The starting design is a nanobody modelled against a Streptomyces HTH merR-type domain-containing protein, where it sits across a mostly helical surface rich in arginine.

Target: MARPGDRDLAHGREDADGNIWFTVAQAAAFTGRDRQTIYSWERRGHLDRNQAREDEHGRRIYSQQQIAAAERKARHNAAEAQRVAA

Starting binder: QVQLQESGGGLVQPGGSLRLSCAASGFTFSSYLMSWVRQAPGKGLEVVSDIYVNPRYIYYADSVRGRFTISRDNAKNTLYLQMNSLKPEDTAVYYCAKYVTTPDGGSGMYRGPGTQVTVSS

Nothing here is measured: the structures and the effects of substitutions all come from computational prediction. Numbering is sequential along each chain, rather than by an antibody scheme.

In the binder's CDR2, Tyr52 and Tyr57 lie against target Phe30, and Asp50 forms a salt bridge with target Arg75. In CDR3, Tyr99 rests on target Arg75 and Ala78, Thr101 hydrogen-bonds to target Arg33 and Thr37, and Ser107 and Met109 pair with the target backbone around Ala79. Each candidate is made from, and compared with, the best design so far.

Once S31Y/Y99F/T101D/S107L is introduced, the nanobody is predicted to bind more tightly. Binder Asp101 keeps threonine's hydrogen bond to target Thr37 and forms a salt bridge with Arg33, despite the like charge of target Asp34 nearby. Binder Leu107 trades serine's hydrogen bonds for packing against target Arg33, Ala74 and Arg75. Binder Phe99 adds a backbone hydrogen bond to target Arg33, and binder Tyr31 reaches target Pro4. The pose also shifts, and no single substitution can take the credit. All four carry forward.

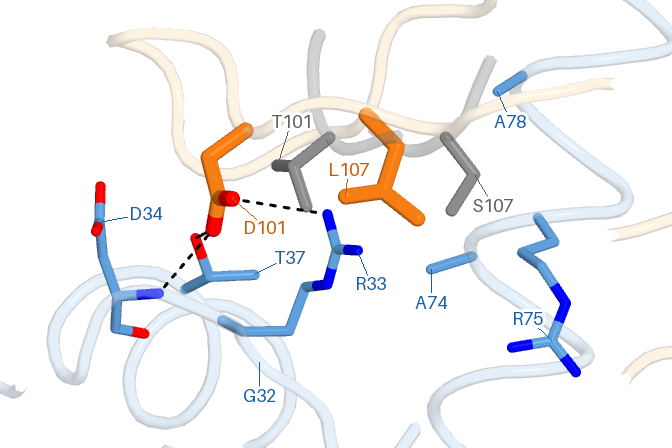
S107L and T101D near target Arg33, Asp34, Thr37 and Arg75, with old side chains gray, new ones orange and target residues blue. Each close-up shows one of several predicted models, with close polar atoms joined by dashes; some don't hold up in repeat predictions, and the text doesn't count them.

The predicted effect of Y31G/F99Y/L107S/M109F is strongly unfavorable for binding. Binder Ser107 offers a hydrogen bond to target Arg33 in place of leucine's broad packing. The binder's Tyr99 loses target Ala78, its Phe109 moves from target Ala79 and Gln82 to Ala78, and its Gly31 gives up target Pro4. Thinner CDR3 packing is a plausible cause.

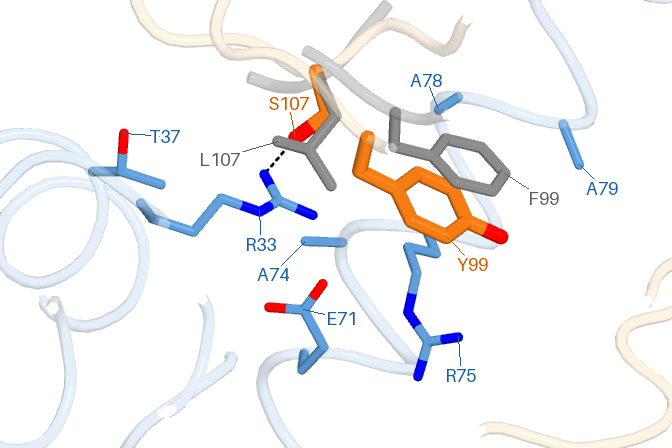
L107S and F99Y beside target Arg33, Arg75 and Ala78.

R56I/G108T is a probable improvement in the model. Binder position 56 has no persistent target contact before or after, and Thr108 only grazes target Ala78 and Gln82, so direct contacts do not explain the gain. Elsewhere, binder Pro55 settles against target Ala10 and Phe30, and binder Tyr52 against target Glu71. Both substitutions are kept.

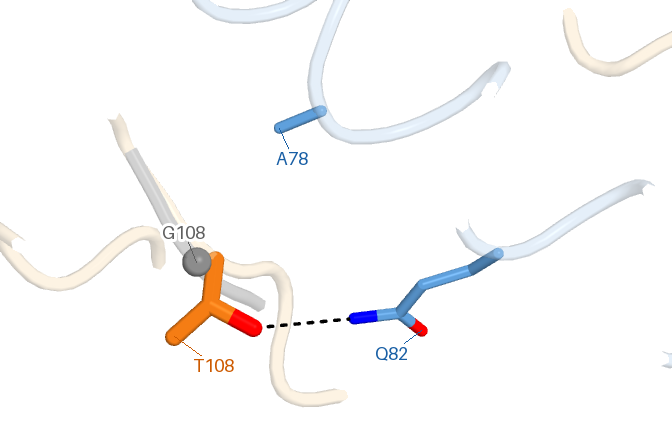
G108T beside target Ala78 and Gln82.

With Y57S/D101L/D104Q/T108Q, the nanobody is expected to become a much weaker binder. It cannot be placed reliably, so only the old contacts offer clues. Serine lacks the ring that binder Tyr57 lays against target Phe30, Gln64 and Ala68, and leucine cannot reproduce the salt bridge from binder Asp101 to target Arg33.

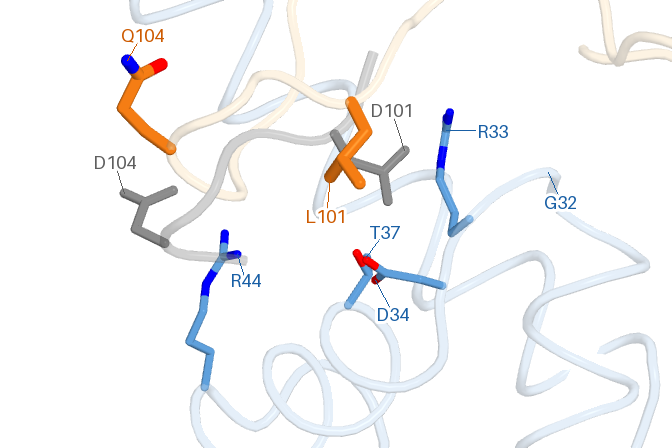
D101L and D104Q with target Arg33, Asp34, Thr37 and Arg44.

For Y31H/Y59I, the computed effect is favorable for binding. Binder Ile59 keeps tyrosine's contact with target Arg72 and adds Ala68, while the binder's framework Val47 gains contacts with target Arg72 and Arg75. A smaller hydrophobic side chain may let this face sit closer. Binder His31 gives up tyrosine's packing on target Arg3 and Pro4, suggesting that it is dispensable. Both substitutions carry forward.

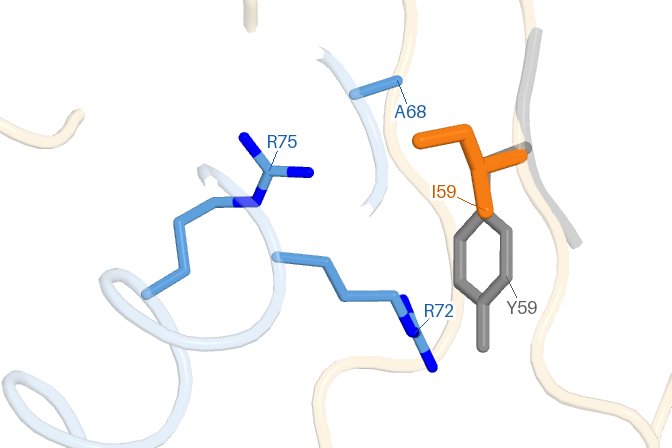
Y59I beside target Ala68, Arg72 and Arg75.

L33Y/N54E/F99Y/M109D is modelled as a probable impairment, and a large one. Binder Tyr33 keeps leucine's contact with target Arg75 and adds hydrogen bonds to Arg33 and Glu71, while binder Glu54 meets target His11. However, binder Asp109 loses methionine's hold on target Ala79 and Gln82, binder Tyr99 loses target Ala78, and framework contacts loosen. The added polar contacts apparently do not compensate.

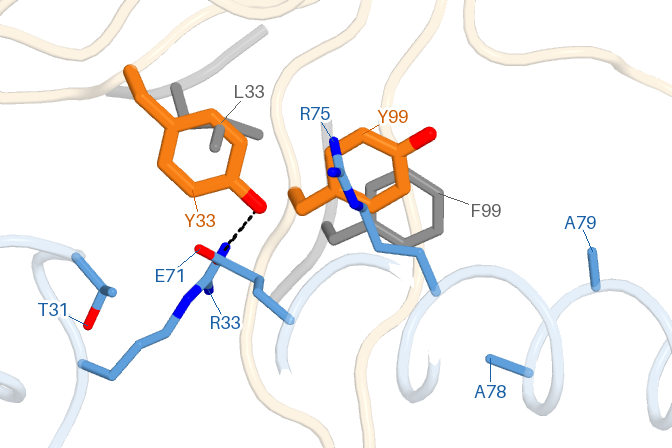
L33Y and F99Y among target Arg33, Glu71, Arg75 and Ala78.

Once H31S/L107V is introduced, predicted binding becomes much weaker. Neither residue at binder position 31 holds the target, which points toward position 107. Valine is a carbon shorter than leucine and only brushes target Arg33, Ala74 and Ala78. Hydrogen bonds from binder Asp101 to target Thr37 and from binder Asp104 to target Arg44 also disappear.

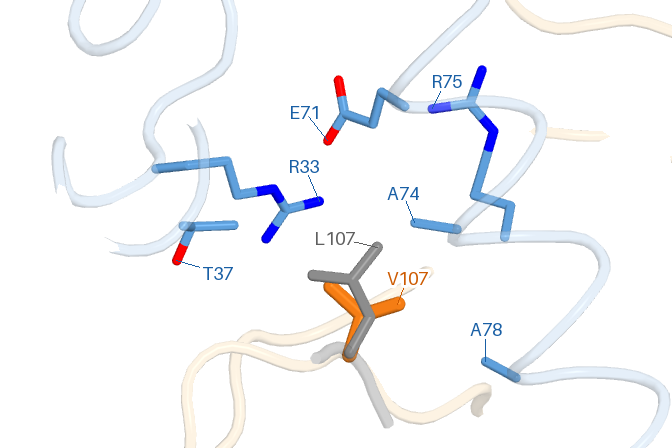
L107V facing target Arg33, Ala74, Arg75 and Ala78.

The modelled effect of L107I/M109E is unfavorable for binding. Binder Ile107 keeps target Ala74 and Arg75 but exchanges Arg33 for Ala78, and binder Glu109 retains none of methionine's steady contacts. The pose shifts, and binder Leu45 leaves target Ala79. Either isoleucine's earlier branching or the new charge could be responsible.

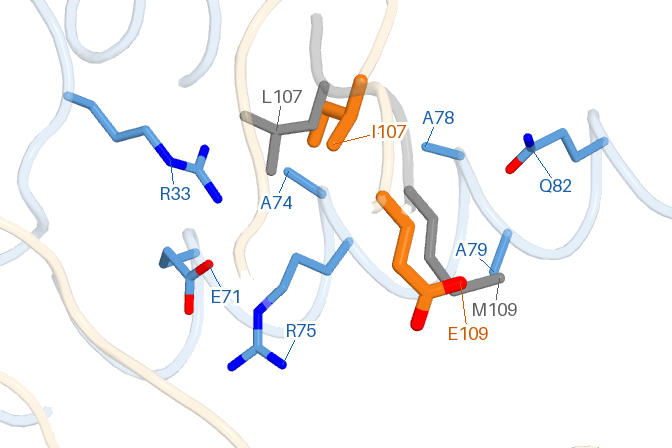
L107I and M109E with target Arg33, Ala74, Arg75, Ala79 and Gln82.

L33I/Y52E/F99I/L107K is predicted to be a severe impairment, with no dependable binding pose. All four original binder residues contact target Arg75. Lysine at binder position 107 would bring positive charge between target arginines, and glutamate at 52 would put an acid near target Glu71, so repulsion may compound the loss of packing.

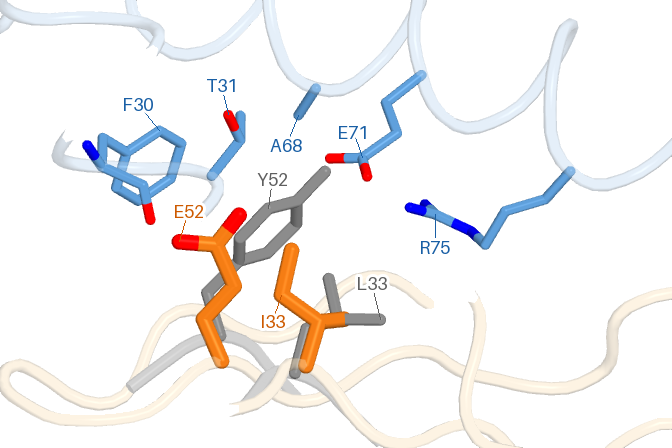
Y52E and L33I, laid onto the earlier design's pose, near target Phe30, Glu71 and Arg75.

With S35M/D50E/Y52Q/D101Y, the nanobody becomes a much weaker binder in the prediction, and its placement is uncertain. Binder Asp50 normally bridges target Arg72 and Arg75, a geometry that the longer glutamate may not preserve. The candidate also removes the binder's Tyr52 ring from target Phe30 and its Asp101 charge from target Arg33.

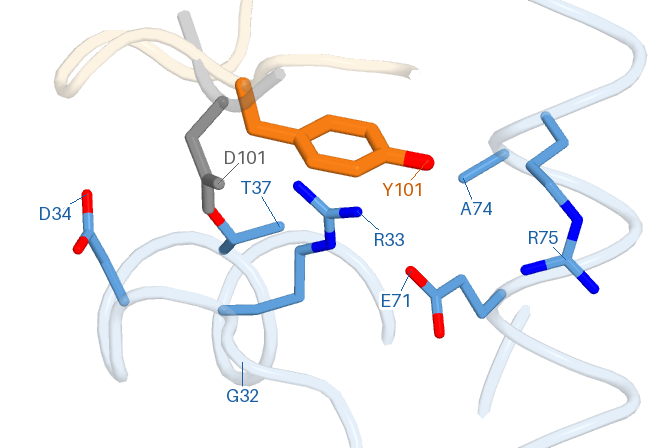
D101Y, laid onto the earlier design's pose, near target Arg33, Asp34 and Thr37.

For L107S/M109F, the expected effect is strongly unfavorable. Binder Phe109 preserves methionine's contacts with target Ala79 and Gln82 and adds Ala78, whereas binder Ser107 replaces leucine's packing with a hydrogen bond to target Arg33. Binder Phe99 also loses its contacts with target Arg33 and Ala78. Losing the leucine looks the likelier cause, perhaps because arginine's hydrocarbon stem offers a surface that serine cannot cover.

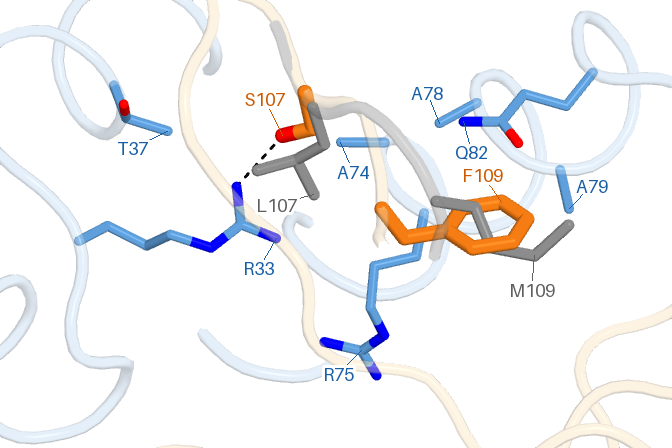
L107S and M109F beside target Arg33, Ala78, Ala79 and Gln82.

N54D/P55G/L107I/T108K comes out of the model as a probable major impairment. Binder Gly55 loses proline's contact with target Phe30 and may make CDR2 more flexible, while binder Ile107 again misses target Arg33. The binder's Asp54 and Lys108 contribute little contact, like their predecessors, and its Tyr52 loses a hydrogen bond to target Arg75.

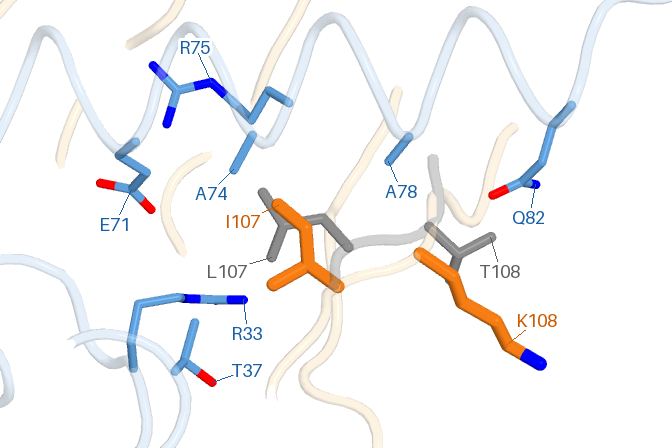
L107I and T108K with target Arg33, Ala74, Arg75, Ala78 and Gln82.

Once N54D/L107I/T108G/M109E is introduced, the nanobody is predicted to bind far more weakly. The pose shifts: binder Ile107 leaves leucine's site for target Ala81 and Gln82, and binder Glu109 pairs with the backbone of target Gln82 and Val84. These new bonds seem a poor exchange for the packing lost around target Arg72 and Arg75.

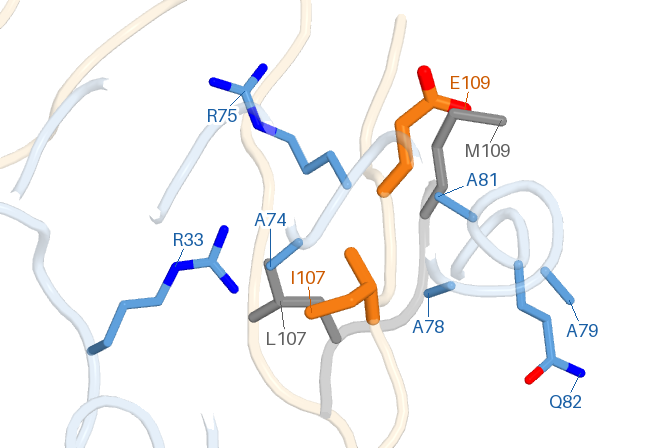
L107I and M109E with target Arg33, Arg75, Ala81 and Gln82.

The computed effect of P55M/D104Q is strongly unfavorable for binding. Binder Met55, although larger than proline, fails to keep the contact with target Phe30. Binder Gln104 retains the backbone hydrogen bond to target Arg44 but removes a negative charge near it. Binder Val47 and Tyr52 also lose interactions with target Arg72 and Arg75, respectively, so the proline may help shape the wider interface.

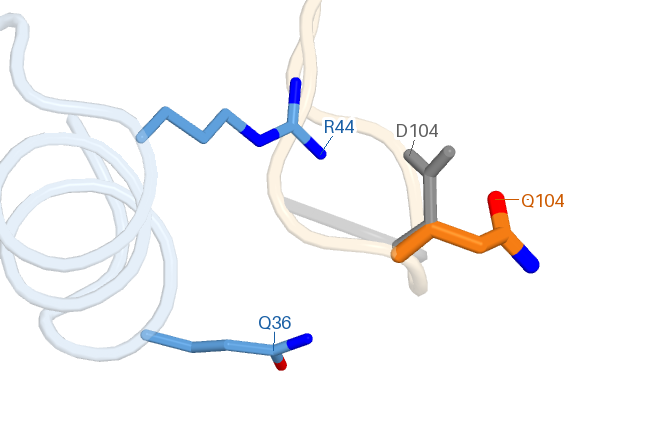
D104Q beside target Gln36 and Arg44.

T108S/M109E is a probable large impairment in the prediction. Binder Ser108 loses only threonine's glancing contacts, but Glu109 gives up methionine's packing on target Ala79 and Gln82, and binder Leu45 leaves that alanine too. A carboxylate is costly to strip of water, which may make it a poor fit for this uncharged patch.

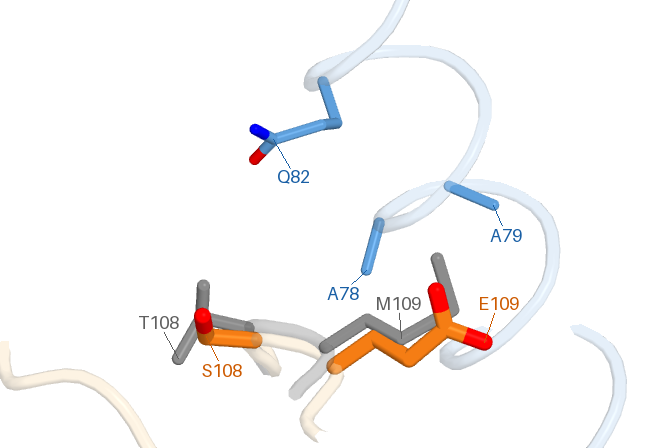
M109E and T108S near target Ala78, Ala79 and Gln82.

With D50R/Y52N/P55G/D101N, binding is expected to become much weaker, and no trustworthy pose emerges. Binder Arg50 would face target Arg72 and Arg75 with like charge, and binder Asn101 cannot form aspartate's salt bridge to target Arg33. The other substitutions remove rings that rest on target Phe30.

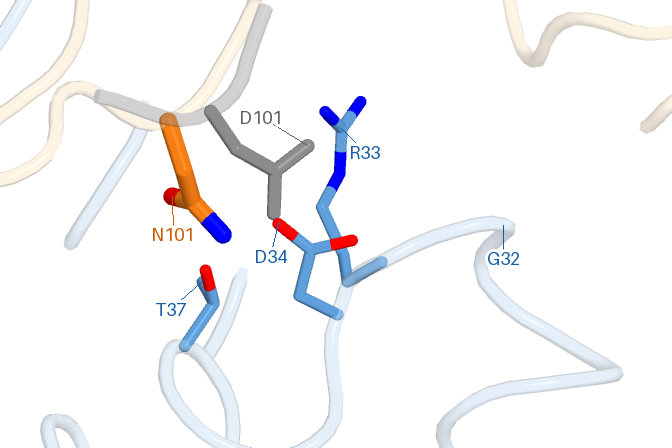
D101N, laid onto the earlier design's pose, beside target Arg33, Asp34 and Thr37.

For Y52R/P55Y/Y57F/V100I, the predicted effect is strongly unfavorable. Binder Arg52 gains a salt bridge to target Glu71, but sits near the positive target Arg75 and loses much of tyrosine's packing. Binder Tyr55 loses target Phe30, and binder Phe57 keeps it while losing target Gln64 and Ala68. Binder Ile100, like valine, only skims target Arg33. The salt bridge from binder Asp50 to target Arg72 also breaks, so the new charge pair appears to come at a high price.

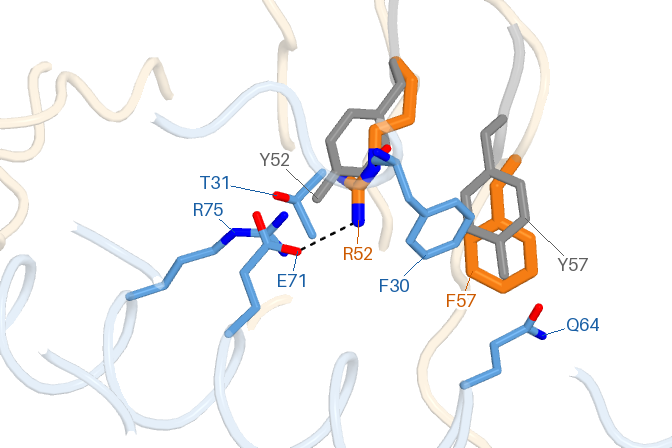
Y52R and Y57F near target Phe30, Gln64, Glu71 and Arg75, with the old binder laid onto the new pose.

The best design overall is the one reached with Y31H/Y59I. It differs from the start by S31H/R56I/Y59I/Y99F/T101D/S107L/G108T and is predicted to bind far better, with a confidently modelled interface.

Final binder: QVQLQESGGGLVQPGGSLRLSCAASGFTFSHYLMSWVRQAPGKGLEVVSDIYVNPIYIIYADSVRGRFTISRDNAKNTLYLQMNSLKPEDTAVYYCAKFVDTPDGGLTMYRGPGTQVTVSS

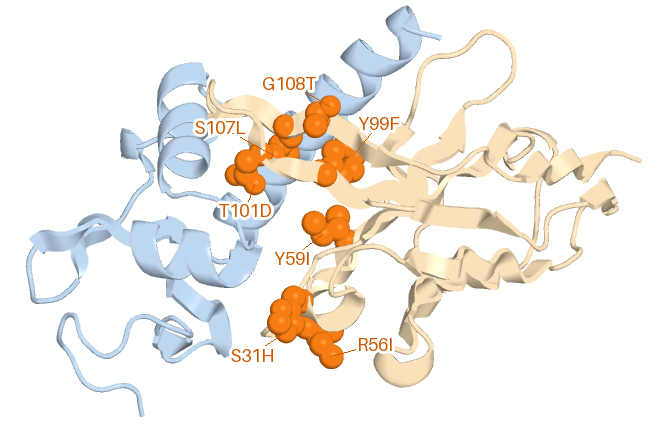
The final complex, with the target pale blue, the binder pale orange and side chains that differ from the start as orange spheres.

Against this target, the predictions favor meeting the arginines with both charge and packing, although every candidate changes several residues, so individual preferences remain inferences. For charge, they favor aspartate at binder position 50, facing target Arg72 and Arg75, and at binder position 101, facing target Arg33. For packing, they favor binder Leu107 among target Arg33, Ala74 and Arg75, supported by the binder's Leu33, Phe99 and framework Val47.

On one flank, the favored binder covers target Phe30 with Tyr52, Pro55 and Tyr57, and sets the compact, hydrophobic Ile59 against target Ala68 and Arg72. On the other, it lays the uncharged Met109 along target Ala79 and Gln82. The predictions argue against acids at binder position 109, against small, beta-branched or positive residues at 107, against positive charge at 50 or 52, and against replacing the proline at 55. A new hydrogen bond or salt bridge that displaces this packing is generally a poor trade in the models.